# Fitting a nanobody to a PfkB carbohydrate kinase

A binder at this site has to cover exposed aromatic and aliphatic side chains while accommodating the charges around them and the hydrogen-bonding groups of a strand's backbone. Burying the greasy parts is generally favorable, but a polar group stripped of water needs a new partner. The surface belongs to a carbohydrate kinase PfkB domain-containing protein from Bacillota, and the binder is a nanobody.

Target sequence: MRVAAVGDNCVDVYYTLNRFYPTGNAVDFAINLKKLGQDVSLVSIQGDDVFGVSVENVLKKYGVDLTHFYKGGRQTAAAQMNIINGDRIHEKFDKNVLADFTLDRERLDFVKQFDLVYSEKWSRIGRYIKDIKNGNNIMIHDFSKRLADPGNEEILPYLDYAFFSYEKLDETIKDFLKSTQKKTGRIVIAMLGGDGSLAYDGNRYYREPAKQVEIVNTVGAGDAYVAGFTKGLCEGLGLPECMHRGKETATKIIRMFDPY

Starting nanobody: EVQLVESGGGLVQPGGSLTLSCAASGFTIEDDIFAWYRQAPGKKRELVAGIDIDGNADYMDSVKGRFTISRDNAKNSVYLQMNSLRAEDTAVYYCARIEDEPDGGAFYFHWGQGTLVTVSS

Predicted structure:
């Protein structure tokens, strides 16, 4: 099964720690999926600076295909990060080259050849999802915490799996999954942090409880969950088993500082 | 003892030129990305120019066409040629080695001590 990840990349820069991390939702997804033994191609826009070279270098280190990691001519998107009393503080984000990300005909045709396509809300490629989805591919989309954005309605009918982030297991998220599933006709999943995950397939709810572990950092946990879940899909596993794989992958990430 | 030592700073008139040098010791530079940063009084440190292992260079917009970053792996050194200097280029200039963590996703900054450039009449 061939997997394409279409989405963002950036750097999280911790000047007070003298370090930075190449990251982004699509990058974190792709690297985690590659570490699980699944080949993946990244389609994204590259900054024309040393941070863009650094993003490319880490992706090459893990063996992610970069055929369509194309140069955009502006600086890499960057978050300036700080840690105060153990809490991560997002001081500044510069979108930079990400503002220019598009799928031209060549990149769109490339993506359409894949068996499974991952996308996410922050890269703003939702307008292409209708053209990407066909009778032969699996389309997945991570909406993050954007449960109610008006633009979601236009994307939902084309998704095989829709992922959302929410804080806890309650009646609000159950009602949301049920109503949202009517719009996709397929499967919807909520990632619930310490309450694990909940999926609805139109007939029943499936729950995967969180593993009780020491939490070091939650950055990248959602992307890791989606990667583990996707690995399960590539292996032909059922929904409960895919959710379990998502949990296991996310659990590894929350026990470490790095996003992958 | 890994070190980066900047030199070549000084006082120069507007329109003048300076060459900054960054001499590396304790390691060989050929596998590392380098950058020049600067910090003016009361300002945050900002990225001026970068150079990758293949010699491809990038620049902040305000210095494009005036500044040139280069590397000489045989001399274990990185340079910043600064032409057509302006008062707003006045700052402490820092060489930064960007080290890739072999078995992880992190990159590390290693800073030199800085060299002062003053552009003044």
């Amino acid at each position: 099964m061939r997997v394409a990840a279409v989405g963002d990349n950036c750097v999280d820069v911790y000047y007070t720690l003298n370090r930075f991390y190449p990251t982004g939702n699509a990058v974190d997804f792709a690297i985690n999926l590659k570490k699980l033994g699944q080949d993946v191609s990244l389609v994204s826009i590259q900054g024309d600076d040393v941070f863009g070279v650094s993003v490319e270098n880490v992706l090459k280190k893990y063996g992610v295909d970069l055929t369509h990691f194309y140069k955009g001519g502006r600086q890499t998107a960057a978050a300036q990060m700080n840690i105060i009393n153990g809490d991560r503080i997002h001081e500044k984000f510069d979108k930079n080259v990400l503002a220019d990300f598009t799928l031209d005909r060549e990149r769109l045709d490339f993506v359409k050849q894949f068996d499974l396509v991952y996308s996410e809300k922050w890269s703003r490629i939702g307008r292409y999802i209708k053209d990407i989805k066909n009778g032969n591919n699996i389309m997945i989309h991570d909406f993050s915490k954007r449960l109610a954005d008006p633009g979601n309605e236009e994307i939902l009918p084309y998704l095989d799996y829709a992922f959302f982030s929410y804080e806890k297991l309650d009646e609000t998220i159950k009602d949301f999954l049920k109503s949202t599933q009517k719009k996709t006709g397929r499967i919807v999943i909520a990632m619930l942090g310490g309450d694990g995950s909940l999926a609805y397939d139109g007939n029943r709810y499936y729950r995967e409880p969180a593993k009780q572990v020491e939490i070091v950092n939650t950055v990248g946990a959602g992307d890791a969950y989606v990667a583990g879940f996707t690995k399960g899909l590539c292996e032909g596993l059922g929904l409960p088993e895919c959710m379990h794989r998502g949990k296991e992958t996310a659990t590894k990430i929350i026990r470490m500082f790095d996003p992958y | 003892e890994v070190q980066l030592v900047e030199s070549g700073g000084g006082l120069v008139q507007p329109g003048g030129s300076l060459t900054l040098s960054c001499a590396a010791s304790g390691f060989t530079i050929e596998d590392d990305i380098f950058a020049w940063y600067r910090q003016a009084p009361g300002k945050k440190r900002e990225l001026v120019a970068g150079i990758d292992i293949d010699g491809n260079a990038d620049y902040m917009d305000s210095v494009k066409g005036r500044f040139t970053i280069s590397r000489d792996n045989a001399k274990n050194s990185v340079y910043l040629q600064m032409n057509s200097l302006r008062a707003e280029d006045t700052a402490v200039y820092y060489c930064a080695r960007i080290e890739d963590e072999p078995d992880g996703g992190a990159f590390y900054f290693h800073w030199g001590q800085g060299t002062l450039v003053t552009v003044s009449s």

All structures and outcomes here are computed, from predicted complexes assessed at their interface, and none is measured. Residues are numbered sequentially along each chain, without an antibody numbering scheme.

At the start, the nanobody's CDR3 runs along a target strand, with Phe107 and Phe109 making backbone hydrogen bonds to target Phe20 and Asn18, respectively. CDR1 and CDR2 meet the helix bearing target Val50 and Val53. Each design makes its replacements in the current lead, initially this starting nanobody.

## The CDR3 loop and the strand beside it

G50L/G105W ranks far worse than the start. Both glycines only graze the target. In CDR2, Leu50 now presses against target Asp49, Val50 and Val53, while Trp105 in CDR3 spreads over target Tyr21, Pro22 and the stretch from Phe257 to Tyr260. The nanobody shifts, and its framework Tyr37 loses both packing and a hydrogen bond with target Tyr15. The added bulk probably displaces the binder, though either replacement could be responsible.

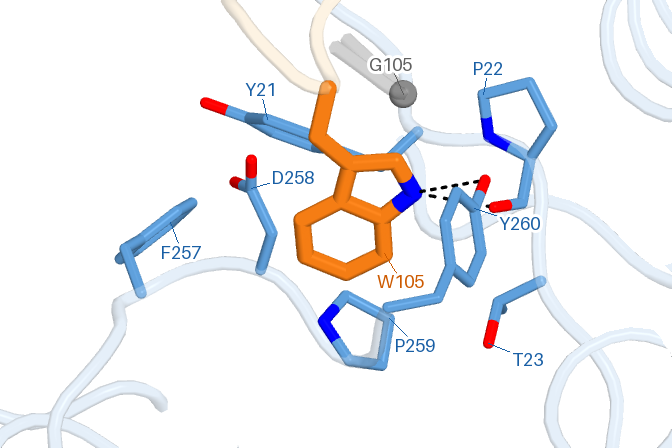
G105W near target Tyr21, Pro22 and Phe257 to Tyr260, with the old side chain in gray, the new one in orange and target residues in blue. Dashes in these pictures mark polar contacts in a single prediction; the description keeps to bonds found in a majority of the models.

A106L/F109E is far less likely to bind, by the model, which finds no reliable placement for it. In the current lead, binder Ala106 touches target Tyr21, and binder Phe109 nestles among target Val13, Tyr15, Asn18, Arg19, Phe20 and Phe51. A carboxylate would plausibly be costly in that largely nonpolar setting, although the leucine may contribute.

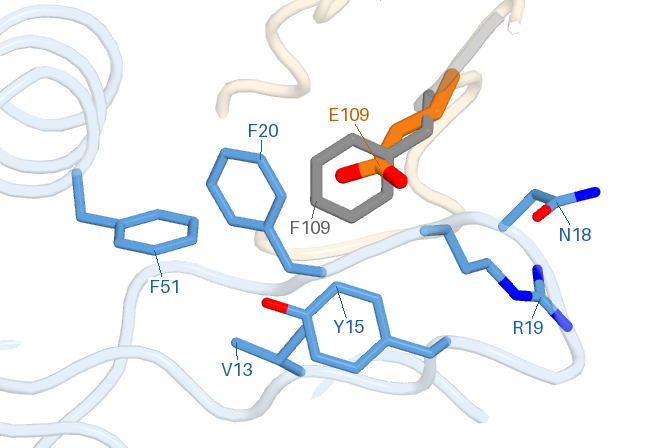
F109E, overlaid on the earlier design's pose, among target Val13, Tyr15, Phe20 and Phe51.

D100S/G105P comes out ahead in the prediction and becomes the current lead. Binder Ser100 gives up the aspartate's salt bridge to target Lys61, while Pro105 rests against target Tyr21, Asp258 and Tyr260, which glycine only brushed. Proline may help by adding compact nonpolar surface and stiffening the loop, and an exposed salt bridge is often worth little. The gain cannot be assigned to either replacement alone.

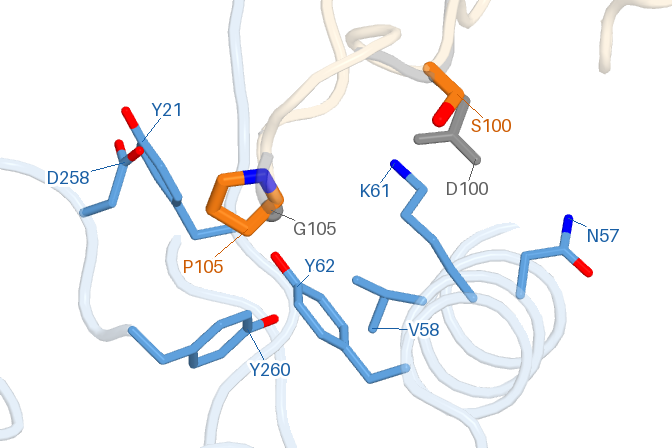
G105P and D100S with target Tyr21, Lys61, Asp258 and Tyr260.

With P105V/F109N, the design ranks far worse. No dependable complex emerges, so the new contacts cannot be read. Valine keeps binder position 105 small and nonpolar, whereas asparagine puts a short, polar amide where the ring of Phe109 lay against target Tyr15, Phe20 and Phe51. Losing the ring seems the likelier cause.

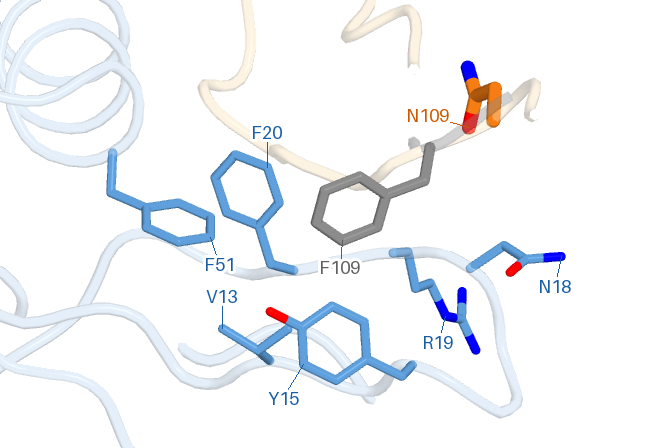
F109N, superimposed on the earlier design's pose, with target Val13, Tyr15, Phe20 and Phe51.

P105D alone is expected to give a weaker binder. The aspartate forms a salt bridge with target Lys61 and a hydrogen bond to target Tyr62, but gives up proline's contacts with target Tyr21 and Asp258. Binder Glu101 also trades its backbone hydrogen bond to Lys61 for a salt bridge with target Arg19. The new polar interactions may not repay the cost of placing a charge among tyrosines and near an acidic residue.

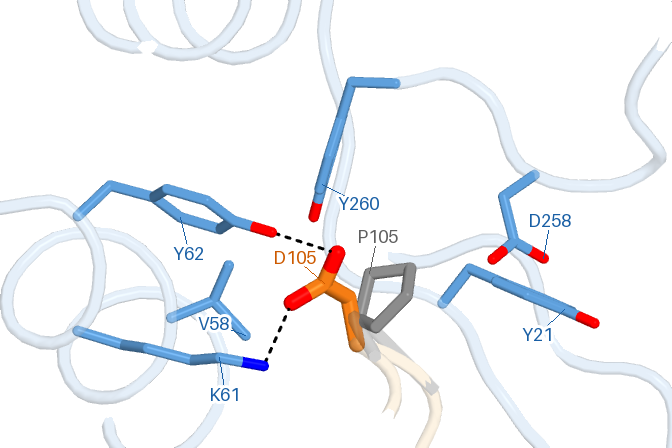
P105D beside target Tyr21, Lys61, Tyr62, Asp258 and Tyr260.

A106V/F107Y ranks about level with the current lead and is not kept. Binder Val106 reaches target Arg19 as well as Tyr21, and Tyr107 reproduces phenylalanine's contacts with target Phe20, Pro22 and Ser54. Meanwhile binder Ile98 loses touch with target Val50. The replacements could each be neutral, or their effects could cancel.

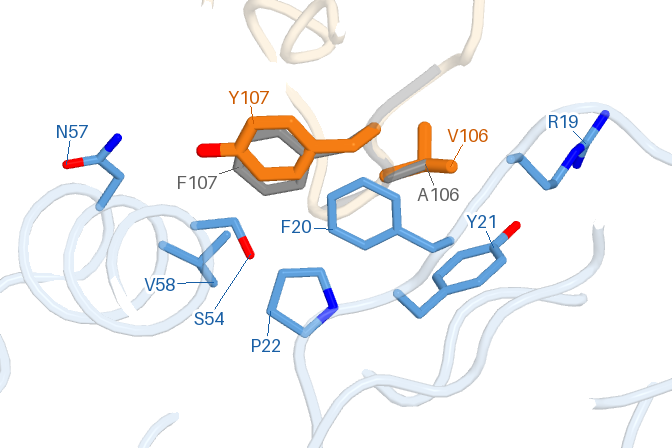
F107Y and A106V with target Arg19, Phe20, Tyr21, Pro22 and Ser54.

## The helix face and its border with the strand

I33M/P105V ranks better, and both replacements are carried forward. In CDR1, Met33 covers target Val50 and Val53, just as isoleucine did. Binder Val105 keeps proline's partners and adds target Tyr62. A flexible methionine may settle more comfortably on the helix, or valine may fit the tyrosines better, but this design does not separate the two.

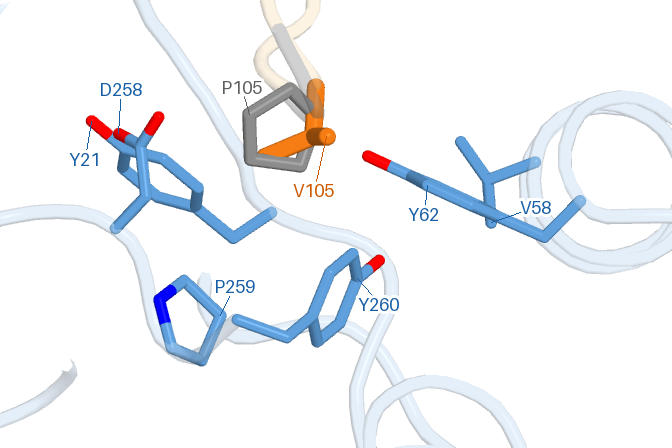
P105V among target Tyr21, Tyr62, Asp258 and Tyr260.

The single replacement I98R falls far behind in the prediction, and the nanobody can no longer be placed with confidence. Ile98, near the base of CDR3, lies against target Phe20 and Val50, spanning strand and helix. Arginine's long, charged side chain probably cannot be accommodated on that hydrophobic patch.

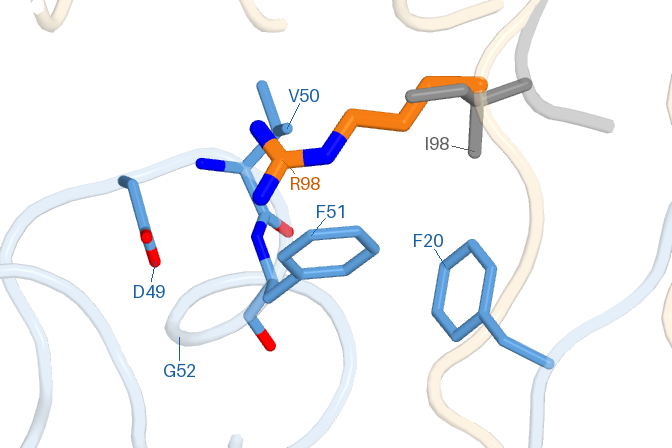
I98R, set onto the earlier design's pose, near target Phe20, Val50 and Phe51.

The model makes F107T/F109G much less likely to bind and offers no trustworthy arrangement for it. Both CDR3 rings are gone, one from against target Phe20, Pro22, Ser54 and Val58, the other from the cluster around target Tyr15 and Phe51. Threonine and glycine could in principle still make the backbone hydrogen bonds, which suggests that pairing with the strand needs support from side-chain packing.

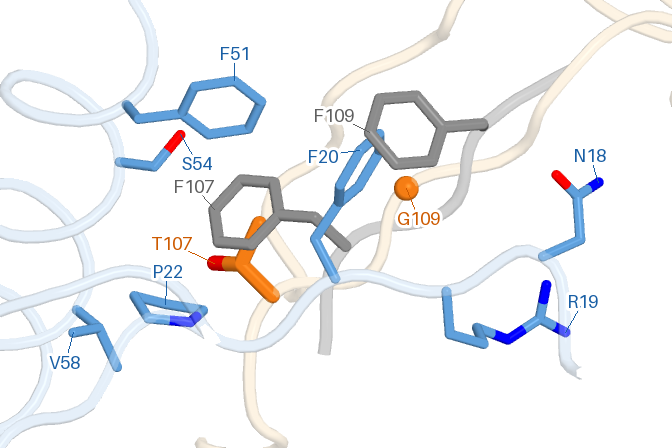
F109G and F107T with target Asn18, Phe20, Pro22, Phe51 and Ser54.

F107Y by itself is expected to be a stronger binder and becomes the current lead. The residue keeps its backbone bond to target Phe20 and its packing with target Phe20, Pro22 and Ser54. It loses contact with target Val58 but gains a hydrogen bond to Asn57 on the same helix, presumably through the new hydroxyl. That bond was absent in A106V/F107Y, so the benefit may depend on the surrounding sequence.

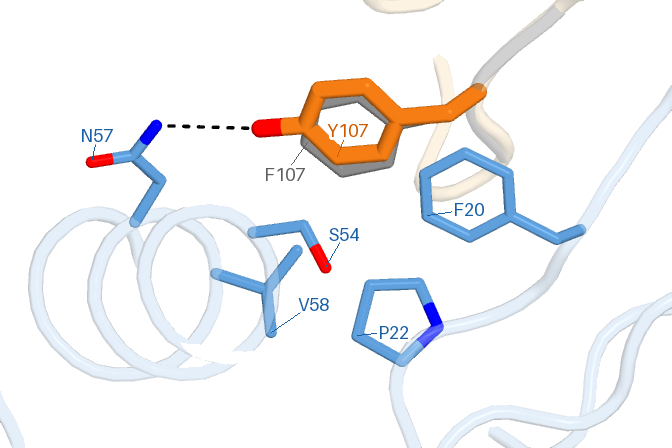
F107Y alongside target Phe20, Pro22, Ser54, Asn57 and Val58.

## The CDR2 edge and the CDR3 tip

N56R/A106V ranks worse. Asn56 in CDR2 has no consistent partner, and arginine there brings a positive charge close to target Lys71. Binder Val106 again adds target Arg19, but its neighbors suffer: Gly104 loses its backbone hydrogen bond to target Lys61, and Val105 leaves target Tyr21. Charge repulsion and a disturbed CDR3 tip are both plausible causes.

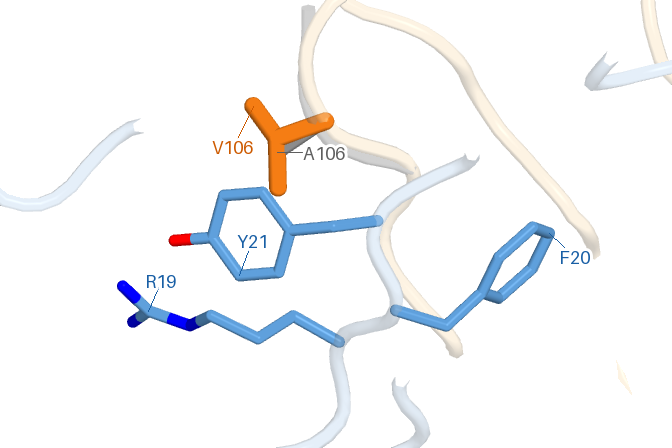
A106V next to target Arg19, Phe20 and Tyr21.

For D58G/A106V, the prediction is a much weaker binder. Asp58 in CDR2 lies against target Asp49 and hydrogen-bonds to the backbone of target Val50, near the start of the helix, where a carboxylate is generally well suited. Glycine loses both interactions. New contacts elsewhere, including a salt bridge from binder Lys44 to target Glu91, do not compensate. Val106 reaches target Arg19 as before and may share the blame.

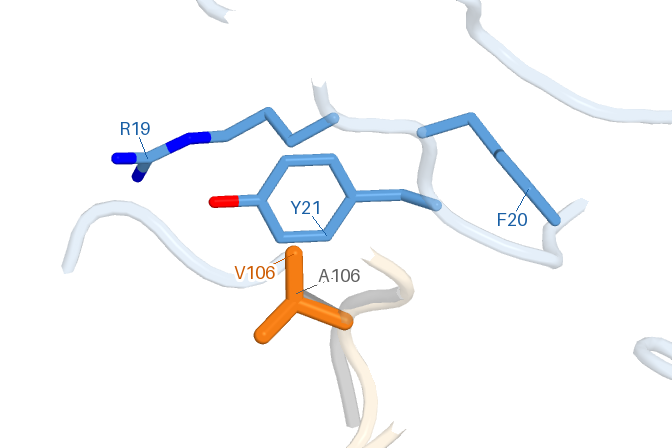
A106V with the target strand residues Arg19, Phe20 and Tyr21.

D58F/F109E ranks far below the current lead, with no credible bound position. It removes binder Asp58's hydrogen bond to the helix and puts a charge where Phe109 met the target's aromatic cluster. The result fits the earlier replacements of Phe109, although each of those also had a companion.

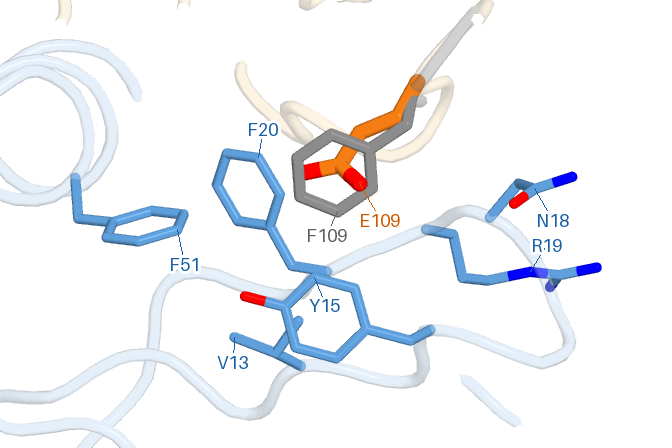
F109E, mapped onto the earlier design's pose, beside target Val13, Tyr15, Phe20 and Phe51.

V105G leaves the ranking essentially unchanged, so valine stays. Glycine gives up the packing against target Tyr21, Tyr62, Asp258 and Tyr260, while binder Met33 gains target Ser54 and binder Glu101 regains its backbone bond to target Lys61. Valine's contacts thus appear dispensable or readily offset. This suggests that D100S and I33M may have mattered in the earlier gains, without proving it.

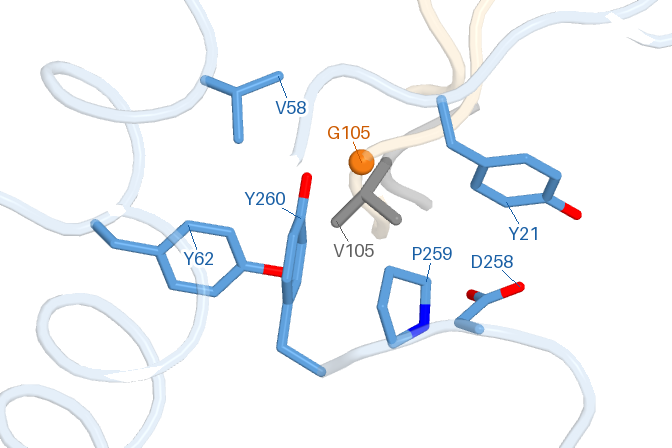
V105G near target Tyr21, Tyr62, Asp258 and Tyr260.

D54G/D58G comes out behind in the prediction. Binder position 54 makes no lasting contact with either side chain, while Gly58 again loses the hydrogen bond to target Val50 and only skims target Asp48 and Asp49. That loss is the most visible explanation, though the added glycines could also loosen CDR2.

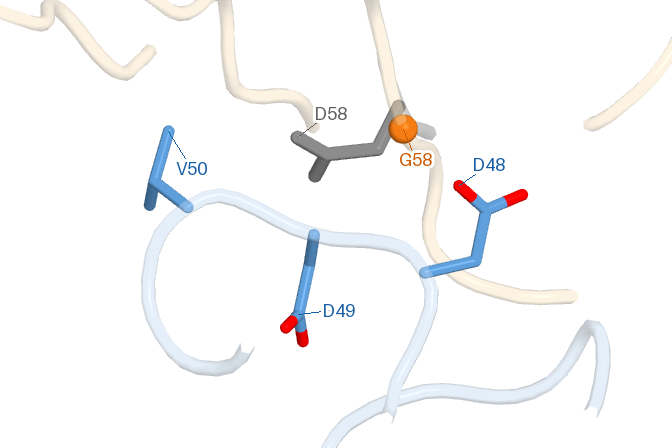
D58G by target Asp48, Asp49 and Val50.

M33I/V105I ranks far worse. Binder Ile33 holds target Val50 but misses Val53, and Ile105 adds target Pro259 to valine's contacts. Poorer coverage of the helix or crowding at the loop tip may contribute, but these modest contact changes do not explain so large a drop.

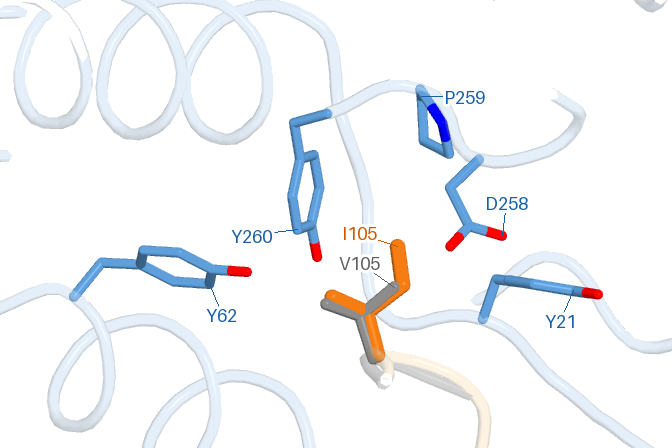
V105I with target Tyr21, Tyr62, Asp258, Pro259 and Tyr260.

D58E/Y59R is less likely to bind, by the model. The longer binder Glu58 still touches target Asp49, but loses the hydrogen bond to target Val50 and brings its charge close to target Asp48. Binder Arg59 lacks the backbone hydrogen bond that Tyr59 makes to target Gln75. Aspartate's reach may therefore matter as well as its charge, though the replacements are not separated.

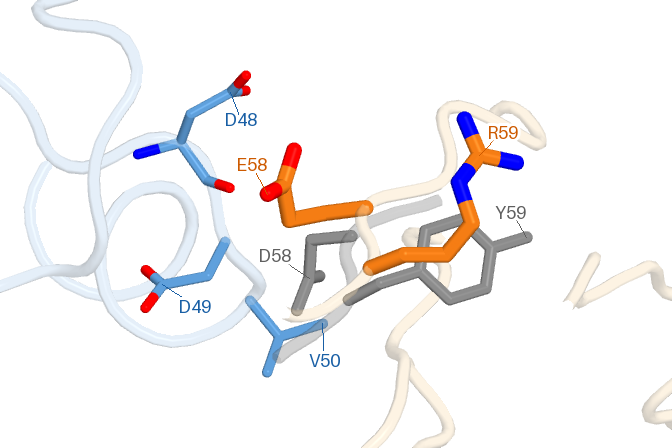
D58E and Y59R near target Asp48, Asp49 and Val50.

## The whole interface

The best design overall carries I33M/D100S/G105V/F107Y. It ranks far better than the starting nanobody, and its interface is predicted with confidence.

Final nanobody: EVQLVESGGGLVQPGGSLTLSCAASGFTIEDDMFAWYRQAPGKKRELVAGIDIDGNADYMDSVKGRFTISRDNAKNSVYLQMNSLRAEDTAVYYCARIESEPDGVAYYFHWGQGTLVTVSS

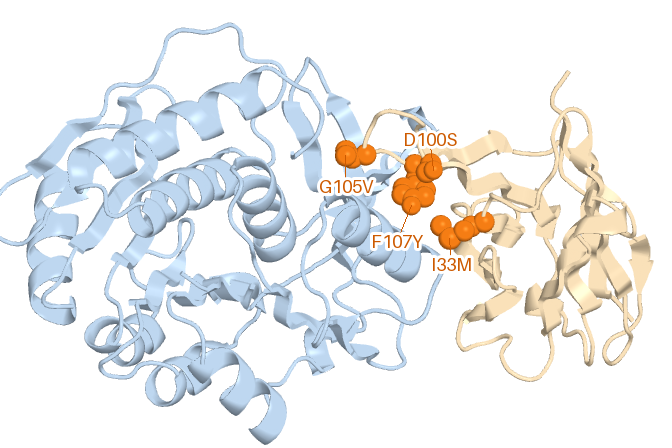
The whole final complex, with the target in pale blue, the binder in pale orange and side chains that differ from the start as orange spheres.

The predictions favor a CDR3 that pairs its backbone with target Asn18 and Phe20 and covers the neighboring nonpolar surface. On the binder, that means aliphatic Ile98, aromatic Phe109 and a ring at 107, preferably a tyrosine that reaches target Asn57. F107Y is the only gain traced to a single replacement. Every design that replaces Ile98 or Phe109 ranks far worse, although only charged, polar or glycine substitutes were tried.

Against the target helix, the predictions favor a nonpolar side chain at binder position 33, with methionine in the best design, and the short carboxylate of binder Asp58 bonded to the backbone of target Val50. Both preferences rest on paired replacements. Binder position 105 accepts glycine about as well as valine, and position 100 can do without its salt bridge.

They disfavor arginine at binder position 98 and aspartate at 105. With less certainty, they also disfavor bulk at binder positions 50 and 105, and like charges near target Asp48 or Lys71. Enlarging binder Ala106 never accompanies an improvement, even when it adds contact. What the predictions reward is an intact hydrophobic center, with polar groups placed where the target offers them a partner.